# Redesigning a minibinder for a bacterial SnoaL-like domain-containing protein

The target, a bacterial SnoaL-like domain-containing protein: MSNTPSAVDLLRRSLDTFLAKDMKAWTDLCADDVVAEFPFAPEGAPARIEGRGALFDYLRGYPDVIDVREIPAVRIYPTDDENVAIAEWSVKGGVVSNGNPYNMSYATFVTFRDGLIVNYREYWNPQVFLNALAGTNF

The starting minibinder: SRQQRIAELEQELLALFFDMIGQPGRLKSLRAGEPPPDVGSEEDRARAIKETAAALAKDNRRAAEVERELAALQ

Computed backbone of the complex, before any changes:
């Protein structure tokens, strides 16, 4: 039996860094040439971010705006490609400045290369984002 | 129509919020001396801080305007 972590194991482990609000630790799980994709991103918002540095810059301030407090649901599926896993997962939290609830569900497709994330494709509902951030001054 | 205007404003507001959620991270990086890869000199860093802060302030003002218009239509 292989001692190499599966894509499912690696994906599950990555969620711990998200709860820790440690975006550097999360992006350190990525390859230098990672591509993040957000197919439901609205017009004018990035649907694609290339490179670990750019991804970290994008994410590093996120916890100052959205306080994710728990991940109440996680299902992670293997695929017929051993390097690809899929998560259905959700978060509960709030907007830091105004206390509005933030409850988002994700479908996330992650491809690994040598134990590092090389592609991260995540579907999320923009309307949840709009409703949570109503009245926020950044 | 009224419904069309509401939909347009909601799309604009969503795009503003999404854009703005990324800007505090850029400012935090620039101010901490850990600039993004595209910023090389102290003069470039100071300019990037000013530009990013101004863009964020502009987007916050526009978002507030859009929210007032939405409230008036609803």
């Amino acid at each position: 039996m292989s001692n190499t972590p599966s894509a499912v194991d690696l994906l599950r482990r990555s969620l711990d860094t998200f709860l820790a609000k440690d975006m550097k630790a999360w992006t350190d799980l990525c390859a230098d040439d990672v591509v993040a994709e957000f197919p439901f991103a609205p017009e004018g918002a990035p649907a694609r971010i290339e490179g670990r540095g750019a991804l970290f810059d994008y994410l590093r301030g996120y916890p100052d705006v959205i306080d994710v407090r728990e991940i109440p649901a996680v299902r992670i599926y293997p695929t017929d490609d051993e390097n690809v896993a899929i998560a259905e997962w959700s978060v509960k939290g709030g907007v830091v400045s105004n206390g509005n609830p933030y409850n988002m569900s994700y479908a996330t497709f992650v491809t690994f290369r040598d134990g590092l994330i090389v592609n991260y494709r995540e579907y999320w509902n923009p309307q949840v984002f709009l409703n949570a951030l109503a009245g926020t001054n950044f | 129509s009224r419904q069309q205007r509401i939909a347009e404003l909601e799309q604009e507001l969503l795009a503003l919020f999404f854009d703005m959620i990324g800007q505090p991270g850029r400012l935090k990086s620039l101010r901490a001396g850990e600039p993004p890869p595209d910023v090389g000199s102290e003069e470039d860093r100071a300019r990037a801080i000013k530009e990013t802060a101004a863009a964020l302030a502009k987007d916050n003002r526009r978002a507030a305007e859009v929210e007032r218009e939405l409230a008036a239509l609803q």

All structures and binding effects described here were computed rather than measured, and only experiments could confirm them.

## I21F and G25N

The first mutant changed two residues in the binder's first helix. I21 rested against target Y62, V65 and F129, while G25 only grazed target R60 and G61. Introducing I21F and G25N was predicted to raise binding, and this mutant became the parent sequence for further substitutions.

F21 kept the isoleucine's partners and also reached target I66. N25 lay against target G61 and hydrogen-bonded to D64. A better-filled hydrophobic patch and a new polar contact could both have helped, but their effects were not separated.

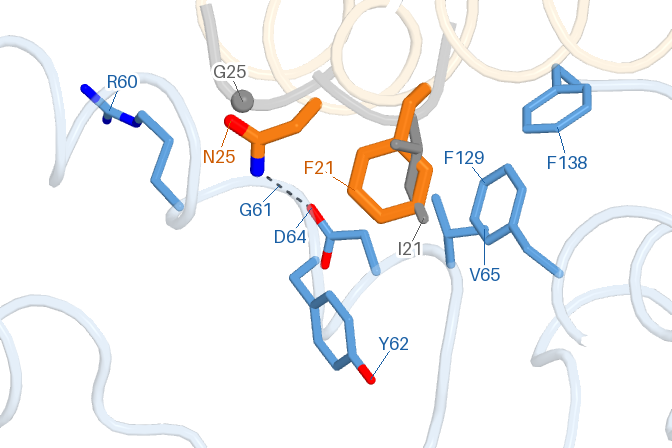
I21F and G25N, with old side chains in gray, new ones in orange, and target residues including G61, Y62, D64, V65 and F129 in blue. Only one of the repeated predictions is pictured each time, with dashes for its possible hydrogen bonds; the text goes by what most predictions agree on, which may be fewer bonds.

## L14T, F18D and E67N

In the first helix, L14 touched target P42, P126 and L130, and F18 touched target A45, Y58, W124 and F129. E67, in the second helix, hydrogen-bonded to the backbone of target G135. The binder bearing L14T, F18D and E67N was predicted to engage the target far less tightly than the parent sequence.

No reliable bound structure emerged. Putting polar groups, especially a charged aspartate, against a hydrophobic surface was a plausible cause, though no single substitution could be blamed.

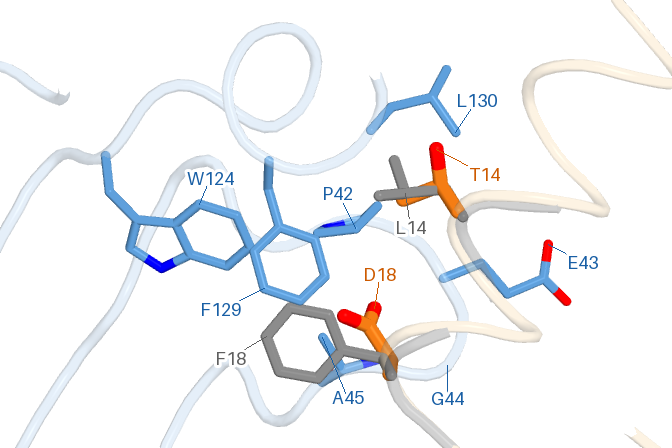
F18D and L14T laid onto the parent's pose, near target P42, A45, W124, F129 and L130.

## F21D

Aspartate next replaced binder F21, whose ring lay among target Y62, V65, I66 and F129. With F21D, predicted binding went down sharply.

The mutant could not be placed on the target with confidence. A short carboxylate would probably lose its surrounding water in this patch without finding a positive partner, and would leave much of the ring's space empty.

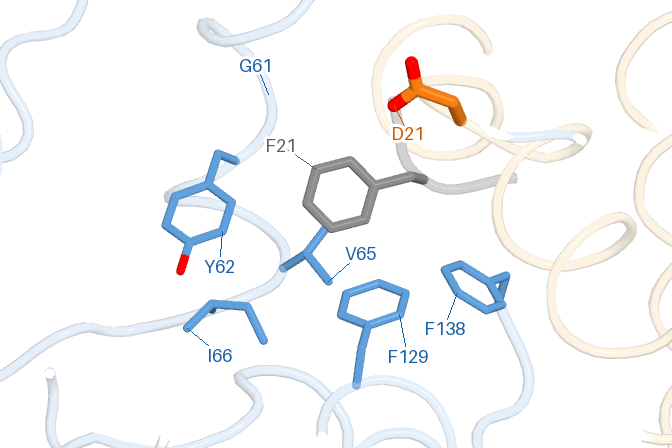
F21D among target Y62, V65, I66 and F129.

## P37L

P37 sat in the loop between the binder's helices and had no lasting contact with the target. Binding after P37L was predicted to improve, and the leucine joined the parent sequence.

L37 found no stable partner either, and binder N60 lost its hydrogen bond to target N137, so the contacts did not explain the gain. Removing a proline may have let the loop settle differently.

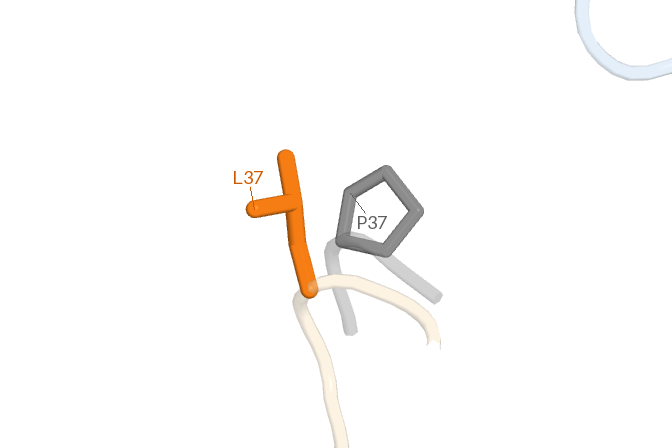
P37L, with no target residue near enough to be drawn.

## N60S

N60, in the binder's second helix, leaned on target N137 and F138 and hydrogen-bonded to the F138 backbone. Judged against the parent sequence, N60S conferred greatly diminished binding in the prediction.

There was no dependable model of this complex. Serine can form hydrogen bonds, but it was probably too short to hold the end of the target chain as asparagine had.

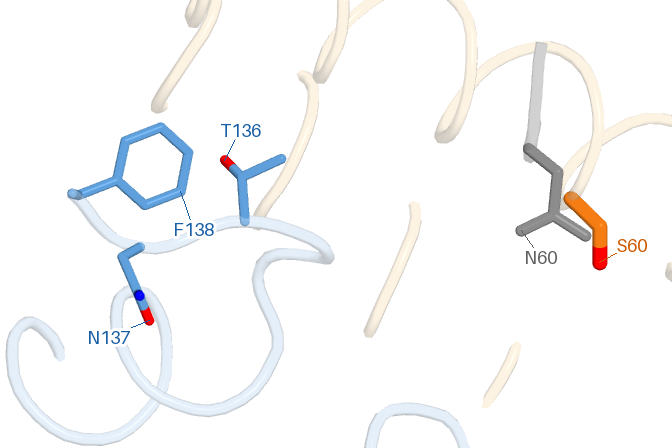
N60S beside target T136, N137 and F138.

## K28N

Near the end of the first helix, binder K28 formed a salt bridge with target D64. Introducing K28N lowered the computed binding.

N28 made no persistent contact with the target, and binder E67 no longer touched target A134. The shorter, neutral side chain likely lacked both the reach and the charge to pair with the aspartate.

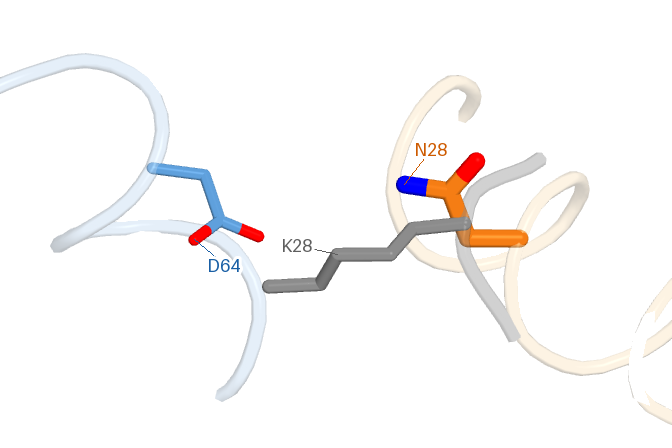
K28N and target D64.

## F18L

In the parent sequence, binder F18 now nestled against target P42, A45, W124 and F129. The binder bearing F18L was expected to hold the target much less tightly.

L18 touched the same residues, but the salt bridge from binder K28 to target D64 disappeared, as did the contact between binder E67 and target A134. Being hydrophobic was apparently not enough. A broad, flat ring may have fitted the target's aromatic side chains better and helped seat the whole helix.

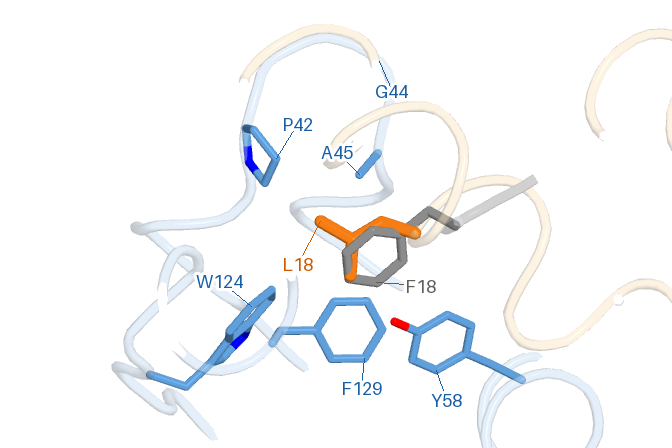
F18L near target P42, A45, Y58, W124 and F129.

## E10W and N60H

This mutant altered both helices. Binder E10 lay against target L130, and binder N60 held target N137 and F138. With E10W and N60H, modelled binding fell steeply.

No convincing bound arrangement was found. Histidine may have been unable to reproduce the asparagine's hydrogen bond to the target backbone, although the bulky tryptophan could also have interfered.

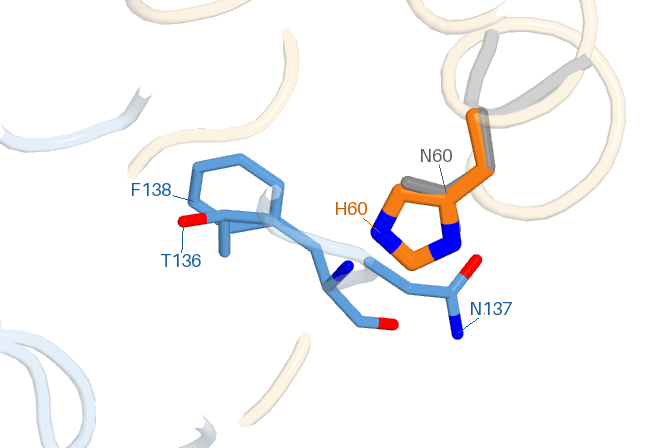
N60H laid onto the parent's pose, beside target T136, N137 and F138.

## F17V

F17, midway along the first helix, contacted target L130, L133 and F138. Predicted binding after F17V was greatly reduced.

The complex was too uncertain for its contacts to be read. Valine is short and branches next to the backbone, so it probably reached this hydrophobic surface poorly, and it also tends to be less comfortable in a helix.

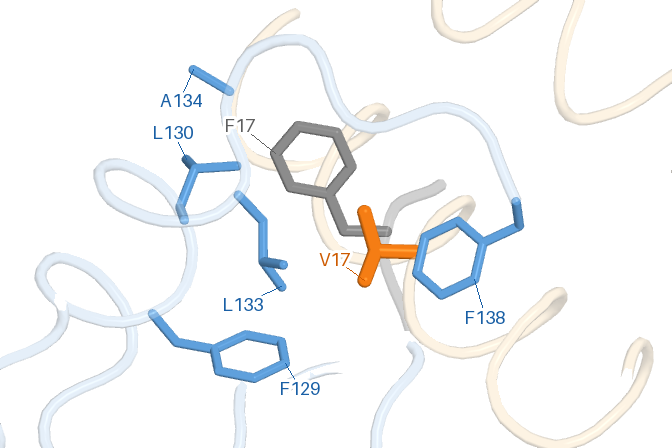
F17V facing target F129, L130, L133 and F138.

## F21M

Binder F21, still in contact with target Y62, V65, I66 and F129, was changed to methionine. Compared with the parent sequence, F21M gave far weaker predicted binding.

M21 retained target V65 and F129 but let go of Y62 and I66, and binder N25 lost a hydrogen bond to target R60. Together with the isoleucine and aspartate seen here earlier, this suggested that the patch was best filled by a large, rigid ring.

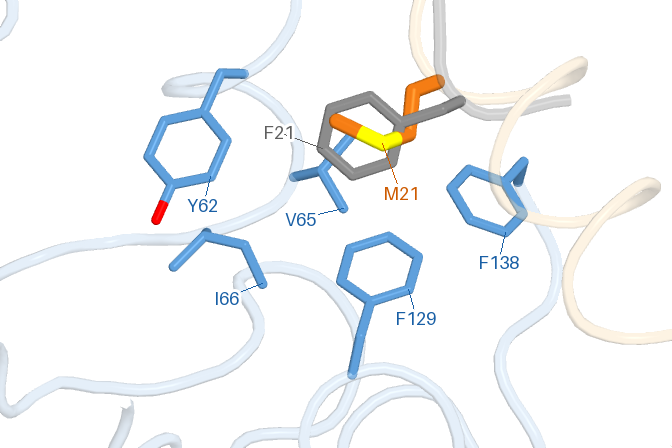
F21M among target Y62, V65, I66 and F129.

## L13F and N60S

L13, in the first helix, touched target L130, while binder N60 sat against target N137 and F138. Introducing L13F and N60S was predicted to lower binding severely.

The mutant had no trustworthy position on the target. N60S alone had behaved the same way and could account for this result. L13F did not rescue it, and its own effect remained unknown.

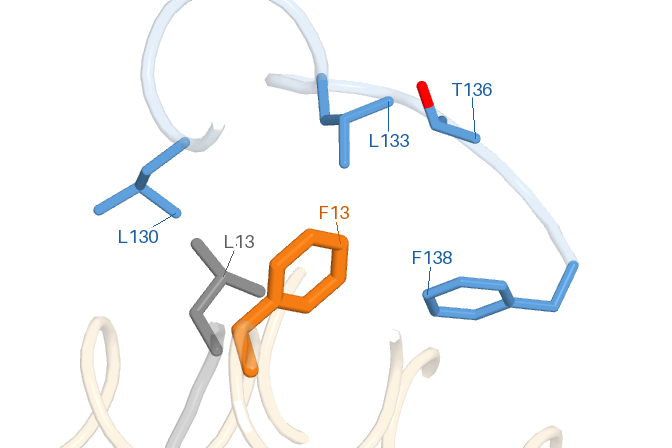
L13F near target L130, L133, T136 and F138.

## F17L, P35D and P36F

Binder F17 rested on target L130, L133 and F138, whereas the loop prolines P35 and P36 had no regular partners on the target. The binder bearing F17L, P35D and P36F was predicted to engage the target more tightly, and all three substitutions entered the parent sequence.

L17 kept target L130 and L133 but gave up F138. The loop now joined the interface: the D35 backbone hydrogen-bonded to target R60, and F36 lay across target D57 and R60. Nearby, binder E34 gained a salt bridge to target R60, and binder L37 met target G53 and A54. In exchange, binder N25 lost its hydrogen bond to target R60, and binder N60 and E67 drew away from target N137 and A134, respectively.

The added loop surface plausibly outweighed those losses. Leucine, which reaches farther than valine, was at least tolerated at position 17 in this combination.

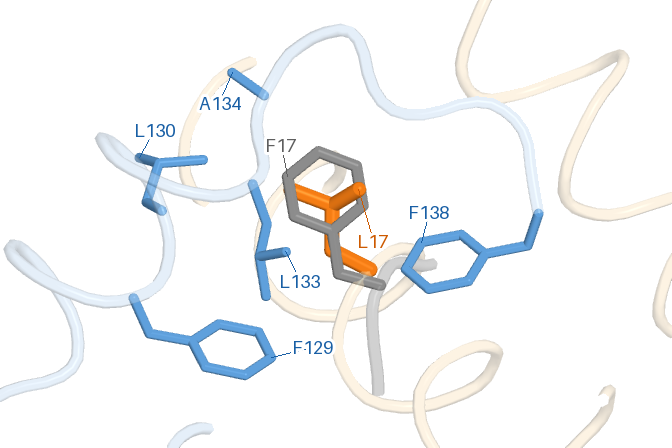
F17L facing target F129, L130, L133 and F138.

## L56Y and E67Q

In the second helix, L56 touched target F138, and E67 hydrogen-bonded to the backbone of target G135. With L56Y and E67Q, computed binding went down.

Both new residues preserved those interactions, and the only loss was the distant contact between binder N25 and target R60. The contacts offered no clear explanation.

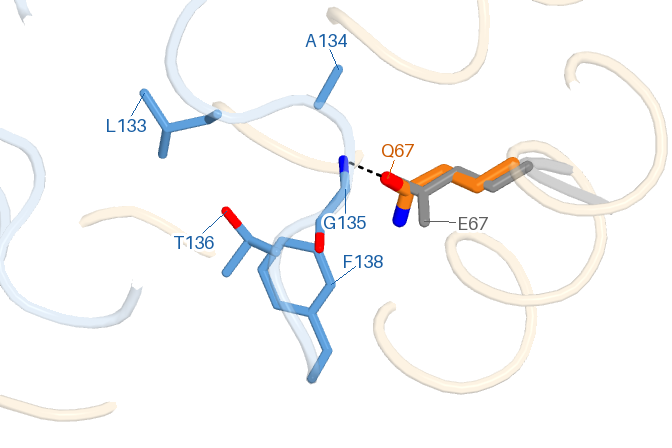
E67Q near target A134, G135 and T136.

## L27I, A46P and A57K

L27 in the first helix and A46 and A57 in the second all lacked sustained contact with the target. Binding after L27I, A46P and A57K improved in the prediction, making this mutant the parent sequence.

None of the replacements engaged the target steadily either. Any benefit was presumably indirect, perhaps through the shape or stability of the binder's fold.

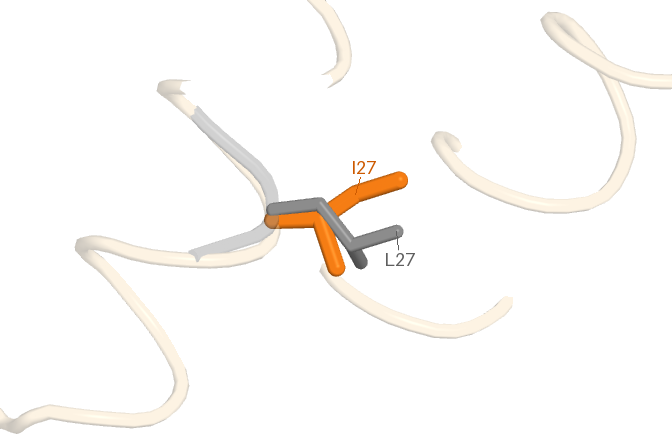
L27I, with no target residue close enough to appear.

## L14Q, M20E and L56F

Binder L14 was surrounded by target P42, P126, F129 and L130, while M20 and L56, one from each binder helix, both met target F138. Judged against the parent sequence, L14Q, M20E and L56F conferred much poorer predicted binding.

No credible complex was obtained. An amide and a carboxylate probably suited these nonpolar sites badly, and the larger F56 may have added crowding, but the effects could not be untangled.

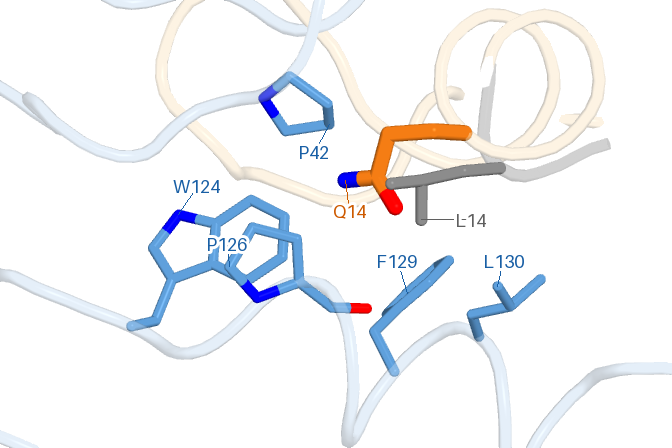
L14Q laid onto the parent's pose, among target P42, P126, F129 and L130.

## L13M, K28R and F36A

Binder L13 touched target L130, K28 paired with target D64, and the loop's F36 covered target D57 and R60. Introducing L13M, K28R and F36A was predicted to cut binding sharply.

M13 still touched target L130. R28 kept the salt bridge but brought its positive charge close to target R60, and A36 had no lasting contact. Binder L14 lost target F129, and binder F21 lost target I66 and L133. Binder L17 gained a contact with target L130, and S29 a hydrogen bond to target R60. Removal of the loop's ring and repulsion between the arginines were both plausible causes of the drop.

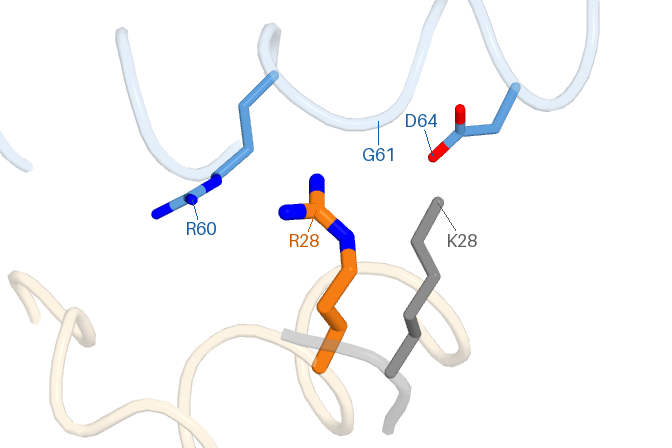
K28R beside target R60, G61 and D64.

## L14M, S29Q and F36E

Binder L14 sat among target P42, P126, F129 and L130. S29, late in the first helix, only brushed target R60, and F36 rested on target D57 and R60. The binder bearing L14M, S29Q and F36E was expected to engage the target far less tightly than the parent sequence.

M14 lost target F129, although binder L17 picked up target F129 and L130. Q29 pressed against target R60 and hydrogen-bonded to it. E36 formed a salt bridge with the same arginine but lay near the negative charge of target D57. Meanwhile, binder D35 lost its backbone hydrogen bond to target R60, and binder L37 left target G53 and A54. The new polar bonds apparently could not make up for lost packing, though position 36 was never tested alone.

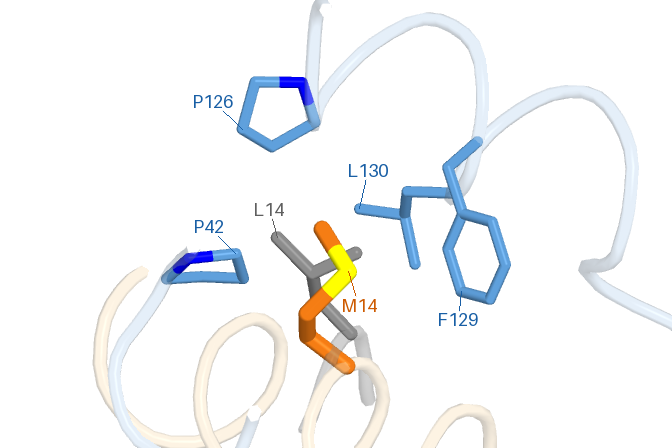
L14M among target P42, P126, F129 and L130.

## F18V, F21K and N60Y

By now, binder F18 contacted target A45, P46, Y58, W124 and F129, and binder F21 contacted target Y62, V65, I66, F129 and L133. Binder N60 held target N137 and F138. With F18V, F21K and N60Y, predicted binding plunged.

The binder's placement could not be resolved. Each substitution was a plausible liability: valine removed a ring, lysine brought charge to a hydrophobic patch, and tyrosine replaced a compact hydrogen-bonding amide.

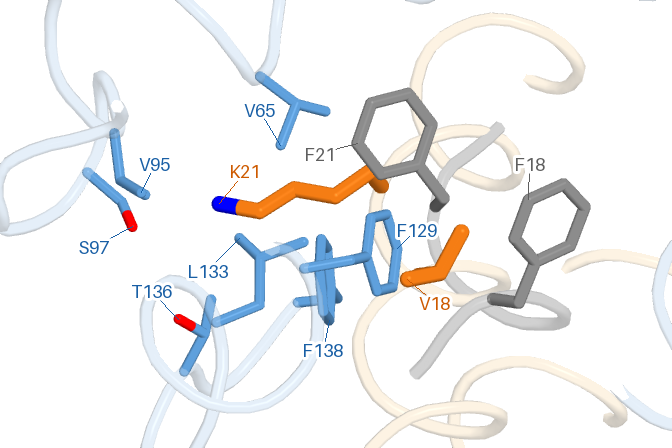
F18V and F21K laid onto the parent's pose, with target residues including V65, F129, L133 and F138.

## M20A

M20 extended from the binder's first helix to target F138. Computed binding after M20A was much reduced.

A20 still touched that ring. Binder F21 traded target L133 for F138, binder S29 gained a hydrogen bond to target R60, and binder F36 reached target G53. The hydrogen bonds from binder N25 to target D64 and from binder D35 to target R60 were lost. Methionine's bulk may have supported target F138 in a way that kept the rest of the interface aligned.

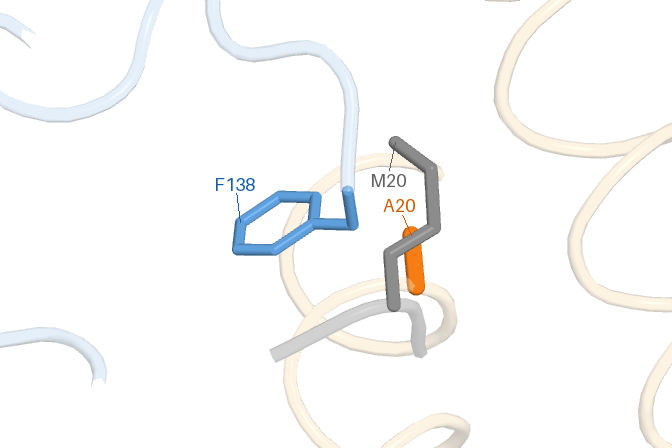
M20A beside target F138.

## The final design

The best design was the one produced by adding L27I, A46P and A57K. It also carried F17L, I21F, G25N, P35D, P36F and P37L. Its predicted binding was far better than that of the starting design, and its interface was modelled with confidence.

The final sequence: SRQQRIAELEQELLALLFDMFGQPNRIKSLRAGEDFLDVGSEEDRPRAIKETAAALKKDNRRAAEVERELAALQ

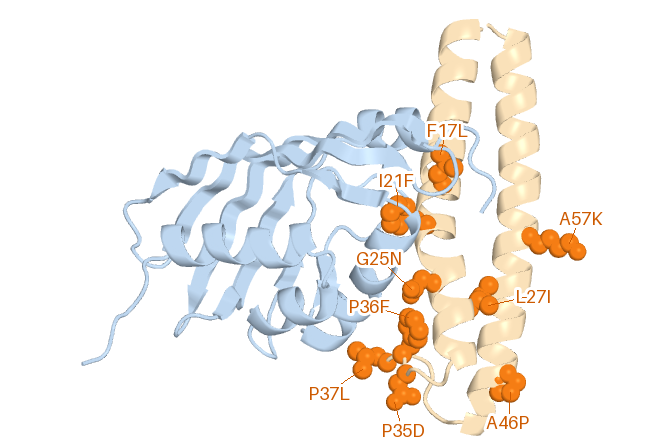
The whole final complex, with the target in pale blue, the binder in pale orange, and side chains that differ from the start as orange spheres.

## What this target wanted from a binder

The predictions favored a hydrophobic face on the binder's first helix, built around two phenylalanines. F18 met target Y58, W124 and F129, and F21 met target Y62, V65, I66 and F129. Even leucine at 18 or methionine at 21 was very costly. Binder L13, L14 and L17 extended this face over target P126, L130 and L133, with position 17 accepting phenylalanine or leucine but not valine.

Around target F138, the models preferred a long nonpolar methionine at binder position 20, supported by L56, and an asparagine at 60 to hydrogen-bond to the target backbone. Around target R60 and D64, they favored lysine at binder position 28 for its salt bridge. The best design also offered N25, an acidic E34, and a loop presenting the D35 backbone, F36 and L37, though most of these were not tested individually.

The predictions argued against shrinking the main hydrophobic side chains too far, putting polar or charged groups at binder positions 14, 18, 20 or 21, and replacing N60. Less directly, they also discouraged removing the ring at binder position 36 or placing like charges beside target D57 and R60.